# A nanobody against ComA operon protein 2

Target, the bacterial ComA operon protein 2: MTHLLETFEMSIDHQEDGLVVISMPVTDKVKQPFGYLHGGASIALGETACSLGSANLIDTTKFIPLGLEMNANHIHSAKDGRVTATAEIIHQGKSTHVWDIKIKNDKEQLITVMRGTVAIKPLK

Starting nanobody: QVQLVESGGGLVQAEGSLRLSCLVSGDIDDFPILGWYRQAPGKQREFVARINWSGRTRYADSVRGRFTISKDNSKKTLYLQMGSLQPEDTAVYYCRLISKRSYWGQGTQVTVSS

This is the structural model for those sequences.
């Protein structure tokens, strides 16, 4: 079974409590029909970043992090190279985490800004 | 290229204070995250504090209430004000610009005697 992180070739570049840096190459699999990085693929990278970050902050034997809401504004495009999401936690609540996310290309240009809310749900 | 140079370390007695500085030079992006990390002898490098582009801070539990991270964008300088120092705070302290690449300073030694 292949999950999205493998399909998009995502790489976890750094993680610590409340901070995740994750990247992916801009391959054809993540492009929209005009040859630019698909905005939805950028959002998937950002959601993966904050979901992983929330998982690192909770007891995953008792809880599961699930994306609740992702808000995004796409600023610059990308055609190649890598894009990197940096997710930093803003609010670590009992049932929700709120994350601030910046996605940048290899030239340090801002590709996407995001705010992500992750629900922390009991496993049963 | 980005360069980070720490200063302000030294020997201090327990309960004392020190202020570390980190001069950041080179081209940094518009939304930097800067932090302080430390490595005690025989231990792995650990998170101490970080500050993001909006001024929001986060601290390791072991230093919360005793250390304050701040920055001065006009001087391109990151600070760590360390108060109520204890022997377990003894370490080499590193500043870091957190991005797709690791940009680390060379470190500055802080030694807290009892």
């Amino acid at each position: 079974m292949t999950h999205l992180l493998e399909t998009f070739e995502m790489s976890i570049d750094h993680q610590e409590d409340g901070l995740v840096v994750i990247s992916m190459p801009v391959t054809d699999k993540v492009k929209q029909p005009f040859g630019y990085l698909h905005g939805g693929a950028s959002i998937a990278l950002g959601e993966t970043a904050c979901s992983l970050g929330s998982a690192n902050l909770i007891d995953t034997t008792k809880f599961i992090p699930l994306g609740l809401e992702m808000n995004a504004n796409h600023i610059h495009s990308a055609k190649d190279g890598r894009v990197t999401a940096t997710a930093e936690i803003i609010h670590q609540g009992k049932s929700t985490h709120v994350w601030d996310i910046k996605i940048k290309n290899d030239k340090e240009q801002l590709i996407t800004v995001m705010r992500g809310t992750v629900a922390i749900k009991p496993l049963k | 290229q980005v360069q980070l140079v720490e200063s302000g370390g030294g020997l201090v007695q327990a309960e004392g204070s020190l202020r570390l500085s980190c001069l950041v030079s080179g081209d940094i992006d518009d939304f930097p995250i800067l932090g302080w990390y430390r490595q005690a002898p025989g231990k792995q490098r650990e998170f101490v504090a970080r500050i993001n582009w909006s001024g929001r801070t986060r601290y390791a539990d072991s230093v919360r209430g005793r250390f304050t991270i701040s920055k001065d964008n006009s001087k391109k300088t990151l600070y760590l004000q360390m108060g109520s120092l204890q022997p377990e705070d003894t370490a080499v302290y590193y500043c870091r610009l957190i991005s797709k690449r690791s940009y680390w300073g060379q470190g500055t030694q802080v030694t807290v005697s009892s």

The site is a patch of target strands and adjoining loops. Acidic Glu16, Asp17 and Glu88 surround Leu19, while Lys102, Lys104 and Leu110 lie toward a loop carrying Asp106 and Glu108. Numbering is sequential along each chain, not by an antibody scheme.

Every structure and binding outcome here comes from computation, not experiment. Each design is built on, and compared with, the best so far: the working design.

## CDR2 and the flanking loops

We begin with Arg50Lys/Trp53Glu, both in CDR2. Arg50 forms salt bridges with target Glu16 and Glu88, hydrogen-bonds to the Asp17 and Gly18 backbone and rests on Leu19; Trp53 lies against target Asp100 and Lys102. In silico, this looks like a major downgrade, with no reliable pose. Lysine may not reproduce arginine's spread of hydrogen bonds, and glutamate may be repelled by target Asp100.

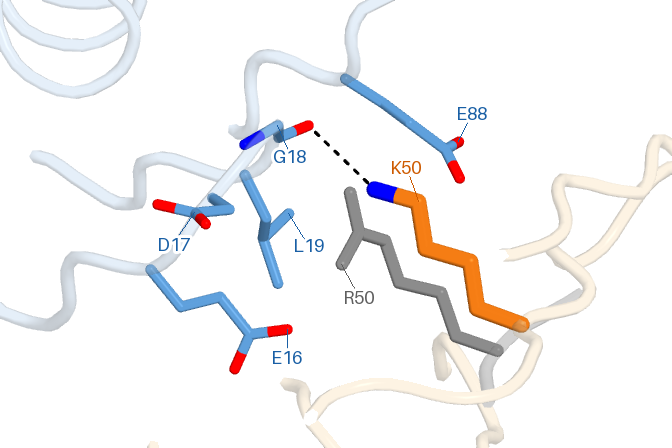
Arg50Lys near target Glu16, Asp17 and Glu88, with the old side chain gray, the new one orange and target residues blue. Only one of the repeated predictions is pictured each time, with dashes for its possible hydrogen bonds; some don't hold up in repeat predictions, and the text doesn't count them.

Asp29Arg reverses a CDR1 charge that pairs with target Lys104 but also sits close to Glu108. This variant is predicted to bind worse, and its placement is uncertain. Arginine probably just trades repulsion from target Glu108 for repulsion from Lys104.

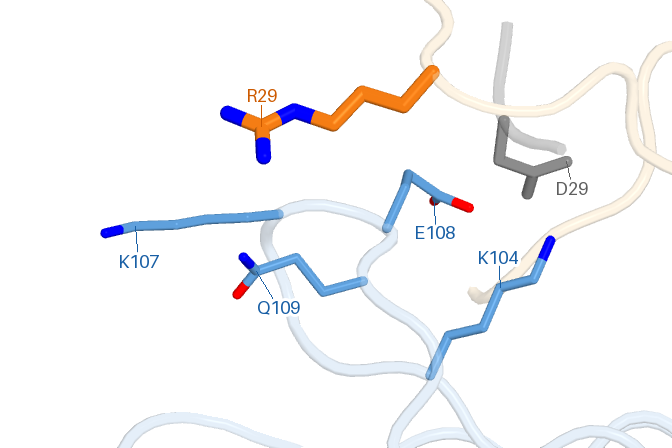
Asp29Arg beside target Lys104 and Glu108.

Arg50Leu puts a hydrocarbon between target Glu16 and Glu88. The model expects binding to fall sharply and cannot settle on a pose. Leucine might suit target Leu19, but it leaves both carboxylates without their partner.

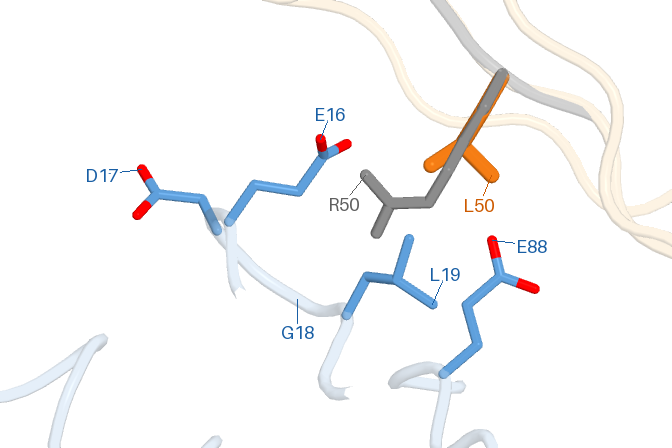
Arg50Leu laid onto the earlier pose, near target Glu16, Leu19 and Glu88.

Arg50Tyr/Arg58Leu replaces that same arginine and a second in CDR2, which hydrogen-bonds to target Gln92 and the Asp17 backbone. Predicted affinity worsens greatly, and no dependable complex emerges. Taking two positive charges from an acidic patch is the likely trouble.

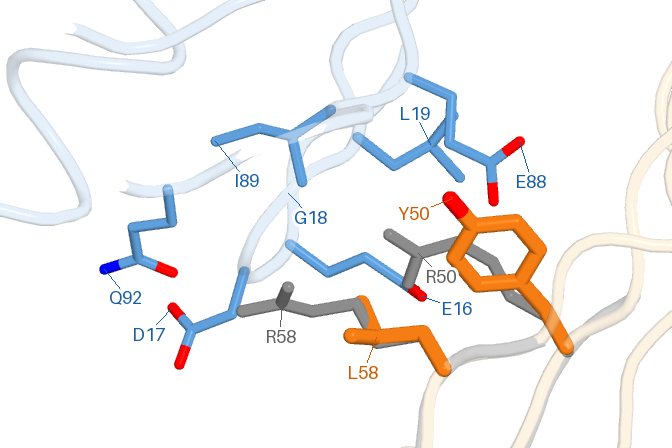
Arg50Tyr/Arg58Leu laid onto the earlier pose, near target Glu16, Asp17, Glu88 and Gln92.

In CDR3, Lys100Phe replaces a lysine that touches target Thr84, bonds to the Asp106 backbone and forms salt bridges with Asp106 and Glu108. Judged against the working design, the modelled hold is far looser, with no trustworthy pose. A phenyl ring presumably offers this acidic loop too little.

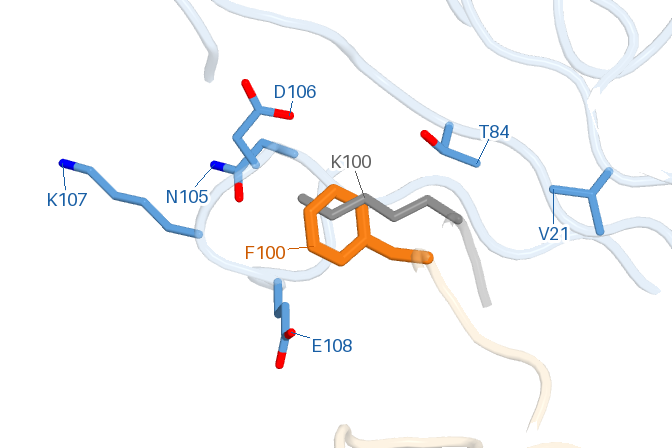
Lys100Phe near target Thr84, Asp106 and Glu108.

Asp29Tyr/Arg50Gly changes both the partner of target Lys104 and the arginine spanning Glu16 and Glu88. It is predicted to leave a much poorer binder, again without a settled pose. Losing Arg50 could be explanation enough, so we learn little about tyrosine.

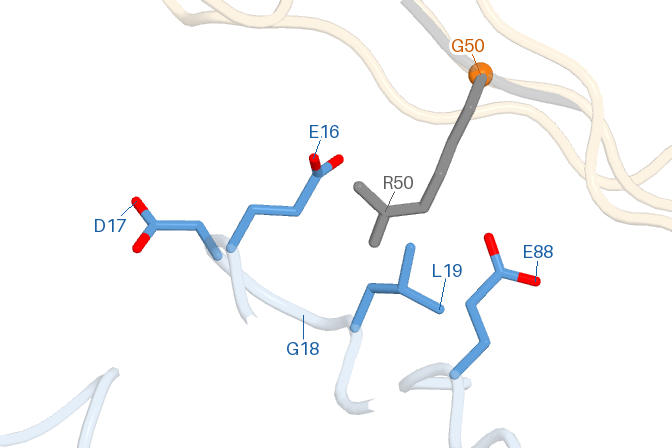
Arg50Gly laid onto the earlier pose, near target Glu16 and Glu88.

## CDR3 position 100 and the rest of the contact face

Arg58Lys/Lys100Arg exchanges basic residues, one contacting target Asp17 and Gln92, the other Thr84, Asp106 and Glu108. Computationally it looks like an upgrade, and it becomes the working design. Lys58 merely rests against target Asp17, while Arg100 keeps the Asp106 salt bridge and Thr84 contact and reaches Asp13, though near the like-charged Arg82. Arginine's broader reach may help, but neither swap is isolated.

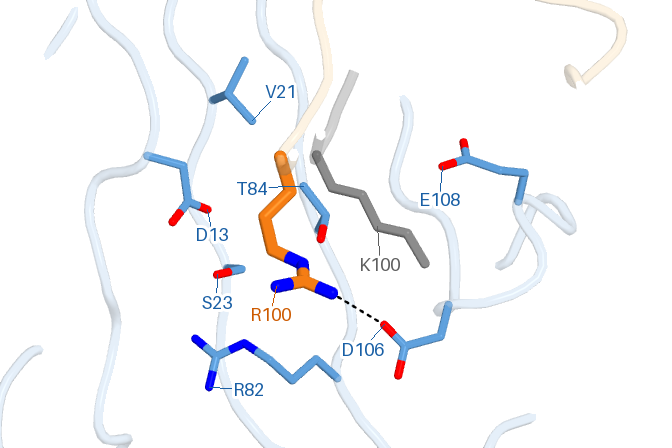
Lys100Arg among target Asp13, Arg82, Thr84 and Asp106.

Trp53Asn/Arg100His shrinks the tryptophan, now against target Thr86, Asp100 and Lys102, and replaces the arginine paired with Asp106. The prediction is much worse binding, with no clear docking position. Lost aromatic surface could be responsible, as could histidine's shorter, mostly neutral side chain.

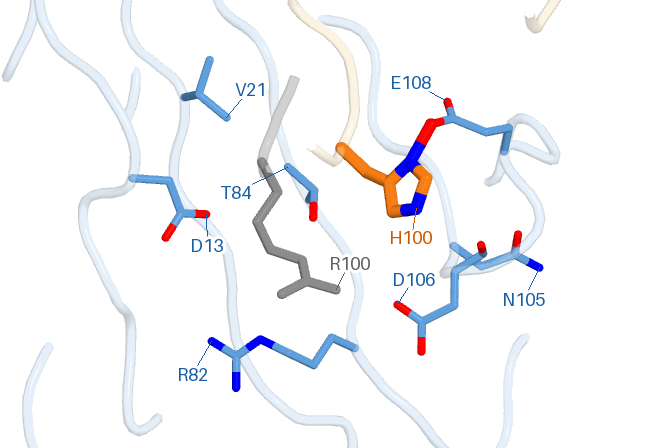
Arg100His near target Asp13, Thr84 and Asp106.

Arg100Leu alone alters the contacts with target Asp13, Thr84 and Asp106. Binding is expected to drop steeply, and the pose is unresolved. Like phenylalanine, leucine has no polar group for the acidic loop.

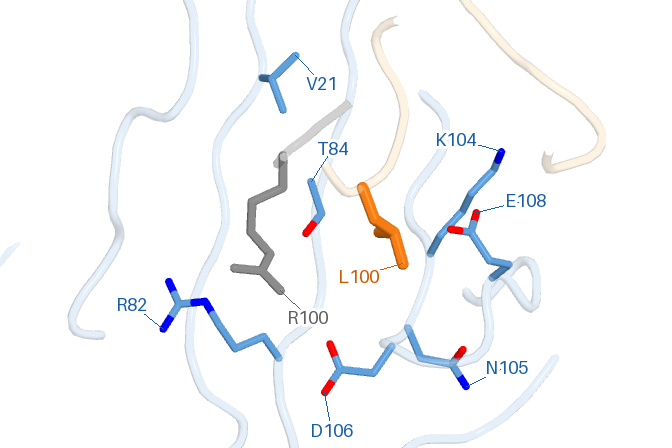
Arg100Leu near target Thr84, Asp106 and Glu108.

Asn52Gln lengthens a CDR2 amide that hydrogen-bonds to target Glu88. Computed affinity deteriorates badly, leaving no credible pose. Since the functional group is unchanged, the spacing here may be too tight for an extra methylene.

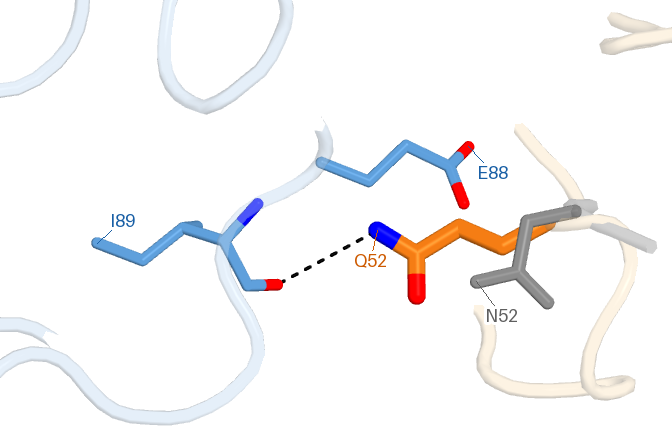
Asn52Gln beside target Glu88 and Ile89.

Phe31Leu/Arg100Lys changes a CDR1 residue that lies on target Lys102 and bonds through its backbone to Lys104, and returns lysine to the spot by Asp106. The predicted grip is far weaker. Lys100 still pairs with target Asp106, but Leu31 makes no lasting contact, and binder Asp29 stops packing against Lys104. I suspect the missing ring, although the pair also undoes part of the earlier gain.

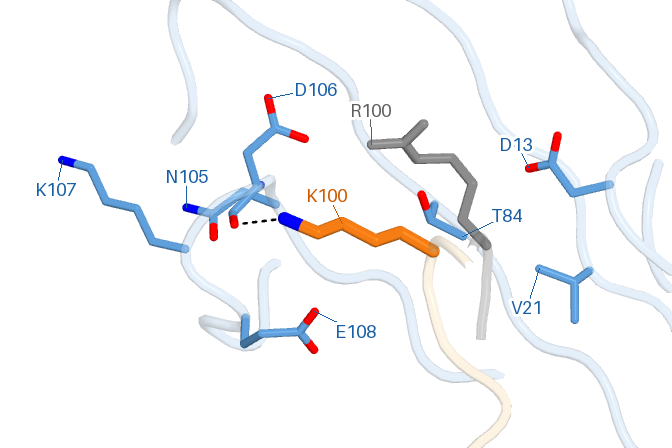
Arg100Lys near target Thr84 and Asp106.

Arg50Met/Ser99Thr replaces the arginine bridging target Glu16 and Glu88, along with a CDR3 serine that only grazes Val21. The model makes this a far poorer binder and cannot place it reliably. Methionine has length but no charge, which fits the other Arg50 results, though threonine may contribute.

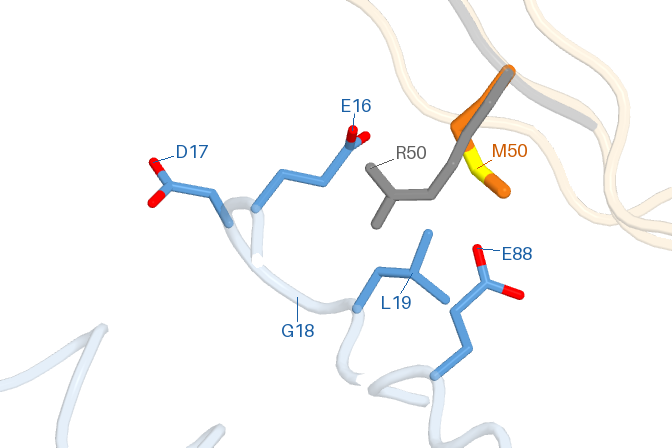
Arg50Met laid onto the earlier pose, near target Glu16 and Glu88.

## CDR1 beside target Lys104 and Glu108

Asp29Leu removes the charge that pairs with target Lys104 and crowds Glu108. In silico it looks like a step up, and it is carried forward. Leu29 rests against target Glu108, and neighbouring binder Asp30 gains hydrogen bonds to Lys104 and the Leu110 backbone. Framework Phe47 regains target Glu16, while Trp53 loses its bond to Asp100. Between opposite charges, a neutral side chain plausibly avoids repulsion from either, and that seems worth a salt bridge.

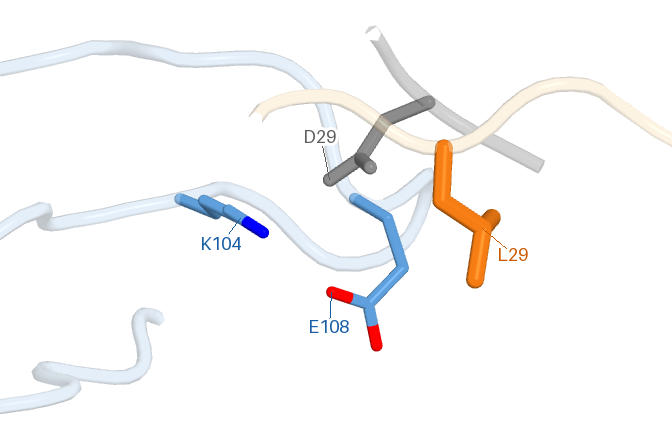
Asp29Leu beside target Lys104 and Glu108.

Ile28Val/Leu29Asp trims a residue with no steady target contact and puts aspartate back where leucine touches target Glu108. This one is predicted to bind less well. Val28 stays clear of the target; the Lys104 salt bridge returns, but so does the Glu108 repulsion, and binder Asp30 loses its new bonds. That mirrors the previous design, pointing to position 29.

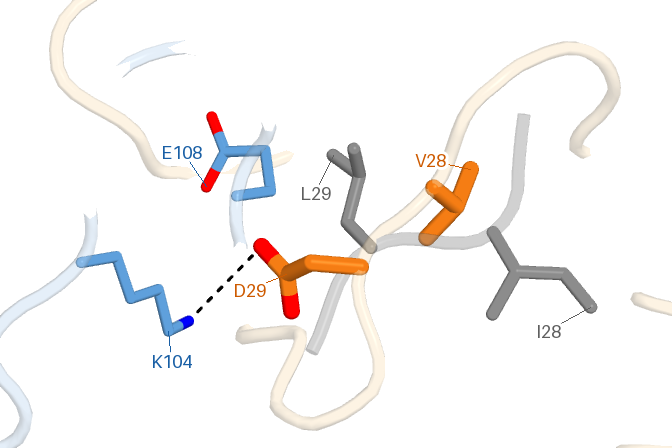
Ile28Val/Leu29Asp near target Lys104 and Glu108.

Asp30Tyr enlarges a residue that touches target Gln109, bonds to the Leu110 backbone and uses its own backbone to engage Lys104 and Glu108. The model expects a large fall in binding. Tyr30 keeps the target Lys104 bond and lies against Glu108 and Gln109, but the other two bonds go, and binder Phe47 and Arg96 lose packing on Glu16 and His14. The bulky ring may shift the whole nanobody.

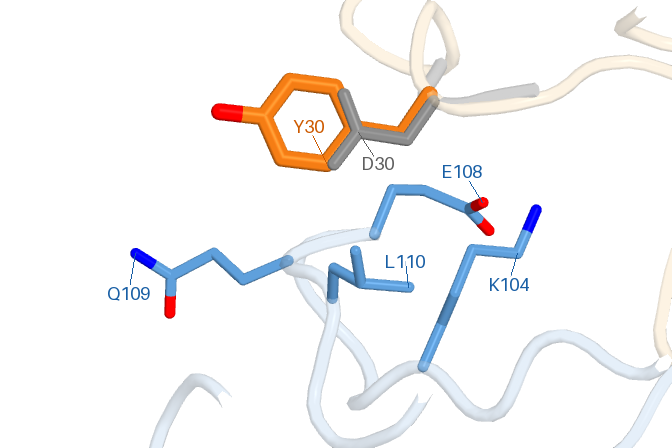
Asp30Tyr among target Lys104, Glu108, Gln109 and Leu110.

## CDR3 along the Asp106 loop

Arg100Thr/Arg101Trp replaces two arginines: the first pairs with target Asp106 but sits near Arg82, and the second bonds to the Asp106 backbone. Predicted affinity improves, making this the working design. Thr100 hydrogen-bonds to target Glu108 and the Asn105 backbone. Trp101 keeps the Asp106 bond, covers Asp106 and Glu108, and bonds to Glu108 through its backbone. Binder Ser99 and Tyr103 add bonds to target Lys104 and Glu108, while the Asp30 bond to Leu110 and the Trp53 contact with Lys102 lapse. CDR3 appears to reseat, exchanging a salt bridge for close hydrogen bonding.

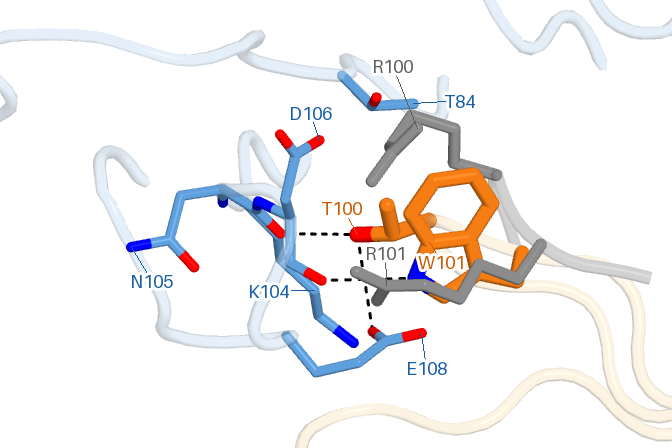
Arg100Thr/Arg101Trp near target Asn105, Asp106 and Glu108, with the old binder laid onto the new pose.

Thr100Ala strips the hydroxyl and a methyl from the residue bonded to target Asn105 and Glu108. Against the working design, the computed hold is much looser. Ala100 sits by target Asp13 and Thr84 instead, and binder Ser99, Trp101 and Tyr103 all lose hydrogen bonds, despite some gains in CDR1. Threonine seems to anchor the loop's new position.

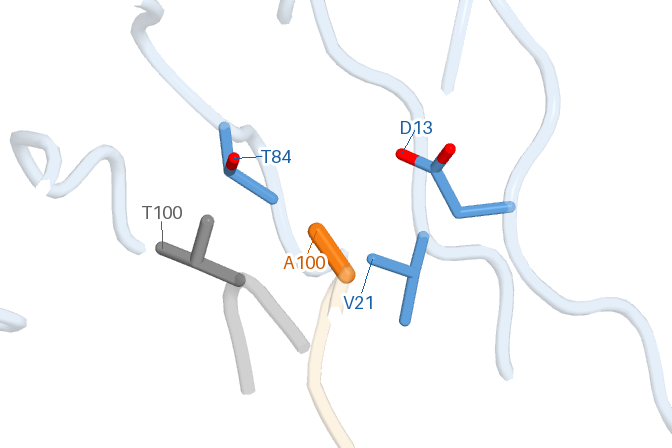
Thr100Ala near target Asp13, Val21 and Thr84, with the old binder laid onto the new pose.

Thr100Leu offers more bulk at those same target Asn105 and Glu108 contacts. It is predicted to give a much weaker binder, with no convincing pose. Alongside alanine, this suggests that hydrogen bonding matters more here than filling space.

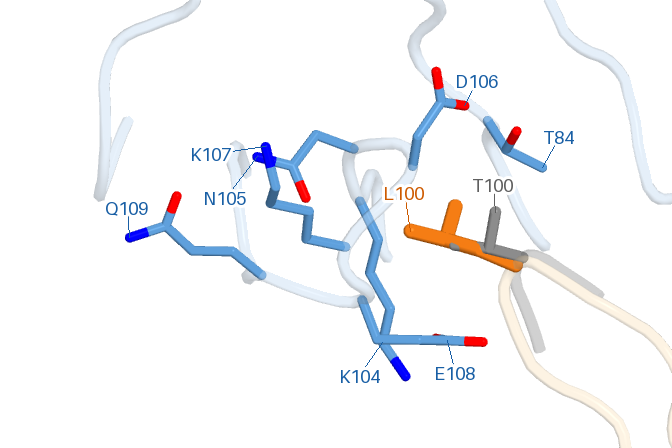
Thr100Leu laid onto the earlier pose, near target Asn105 and Glu108.

Ile28Val/Trp101Arg combines the swap outside the contact face with replacement of the ring covering target Asp106 and Glu108. In silico it looks like a wash, so the working design stands. Neither new residue makes steady contact. Binder Thr100 and Tyr103 lose bonds to target Asn105 and Glu108, perhaps offset by Ile33 meeting Leu19 and Trp53 engaging Thr86 and Asp100. Tryptophan therefore seems less important than threonine.

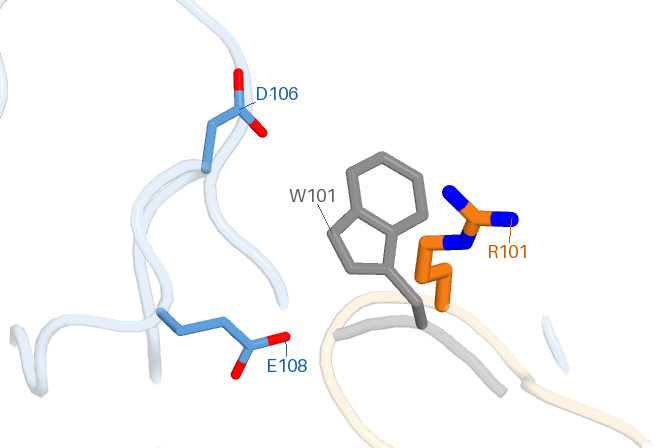
Trp101Arg near target Asp106 and Glu108.

## What the target wants

The best design carries Asp29Leu/Arg58Lys/Lys100Thr/Arg101Trp. It is predicted to bind far better than the start, with a confidently modelled interface.

Its sequence: QVQLVESGGGLVQAEGSLRLSCLVSGDILDFPILGWYRQAPGKQREFVARINWSGRTKYADSVRGRFTISKDNSKKTLYLQMGSLQPEDTAVYYCRLISTWSYWGQGTQVTVSS

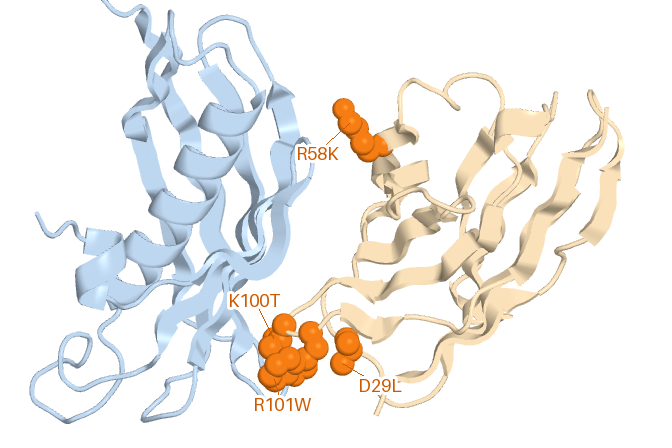
The final complex, with the target pale blue, the binder pale orange and side chains that differ from the start as orange spheres.

In CDR2, the predictions favor Arg50 spanning target Glu16 and Glu88, with the short amide of Asn52 beside it. Every design lacking Arg50 fares much worse, though only leucine was tried alone. Framework Tyr37 and Phe47 also meet target Glu16, and binder Arg96 and Ile98 meet His14 and Leu19, but these four go untested.

In CDR1, they favor neutral leucine at 29 between target Lys104 and Glu108, compact Asp30, and probably the Phe31 ring against Lys102 and Leu110. In CDR3, position 100 needs a suitable hydrogen-bond donor: lysine or arginine can reach target Asp106, but the best design uses threonine, flanked by Ser99 and Tyr103 in a network around Glu108. Position 101 appears more forgiving.

The predictions argue against replacing Arg50, lengthening Asn52, placing either charge at 29, putting a bulky ring at 30, or using a purely nonpolar side chain at 100.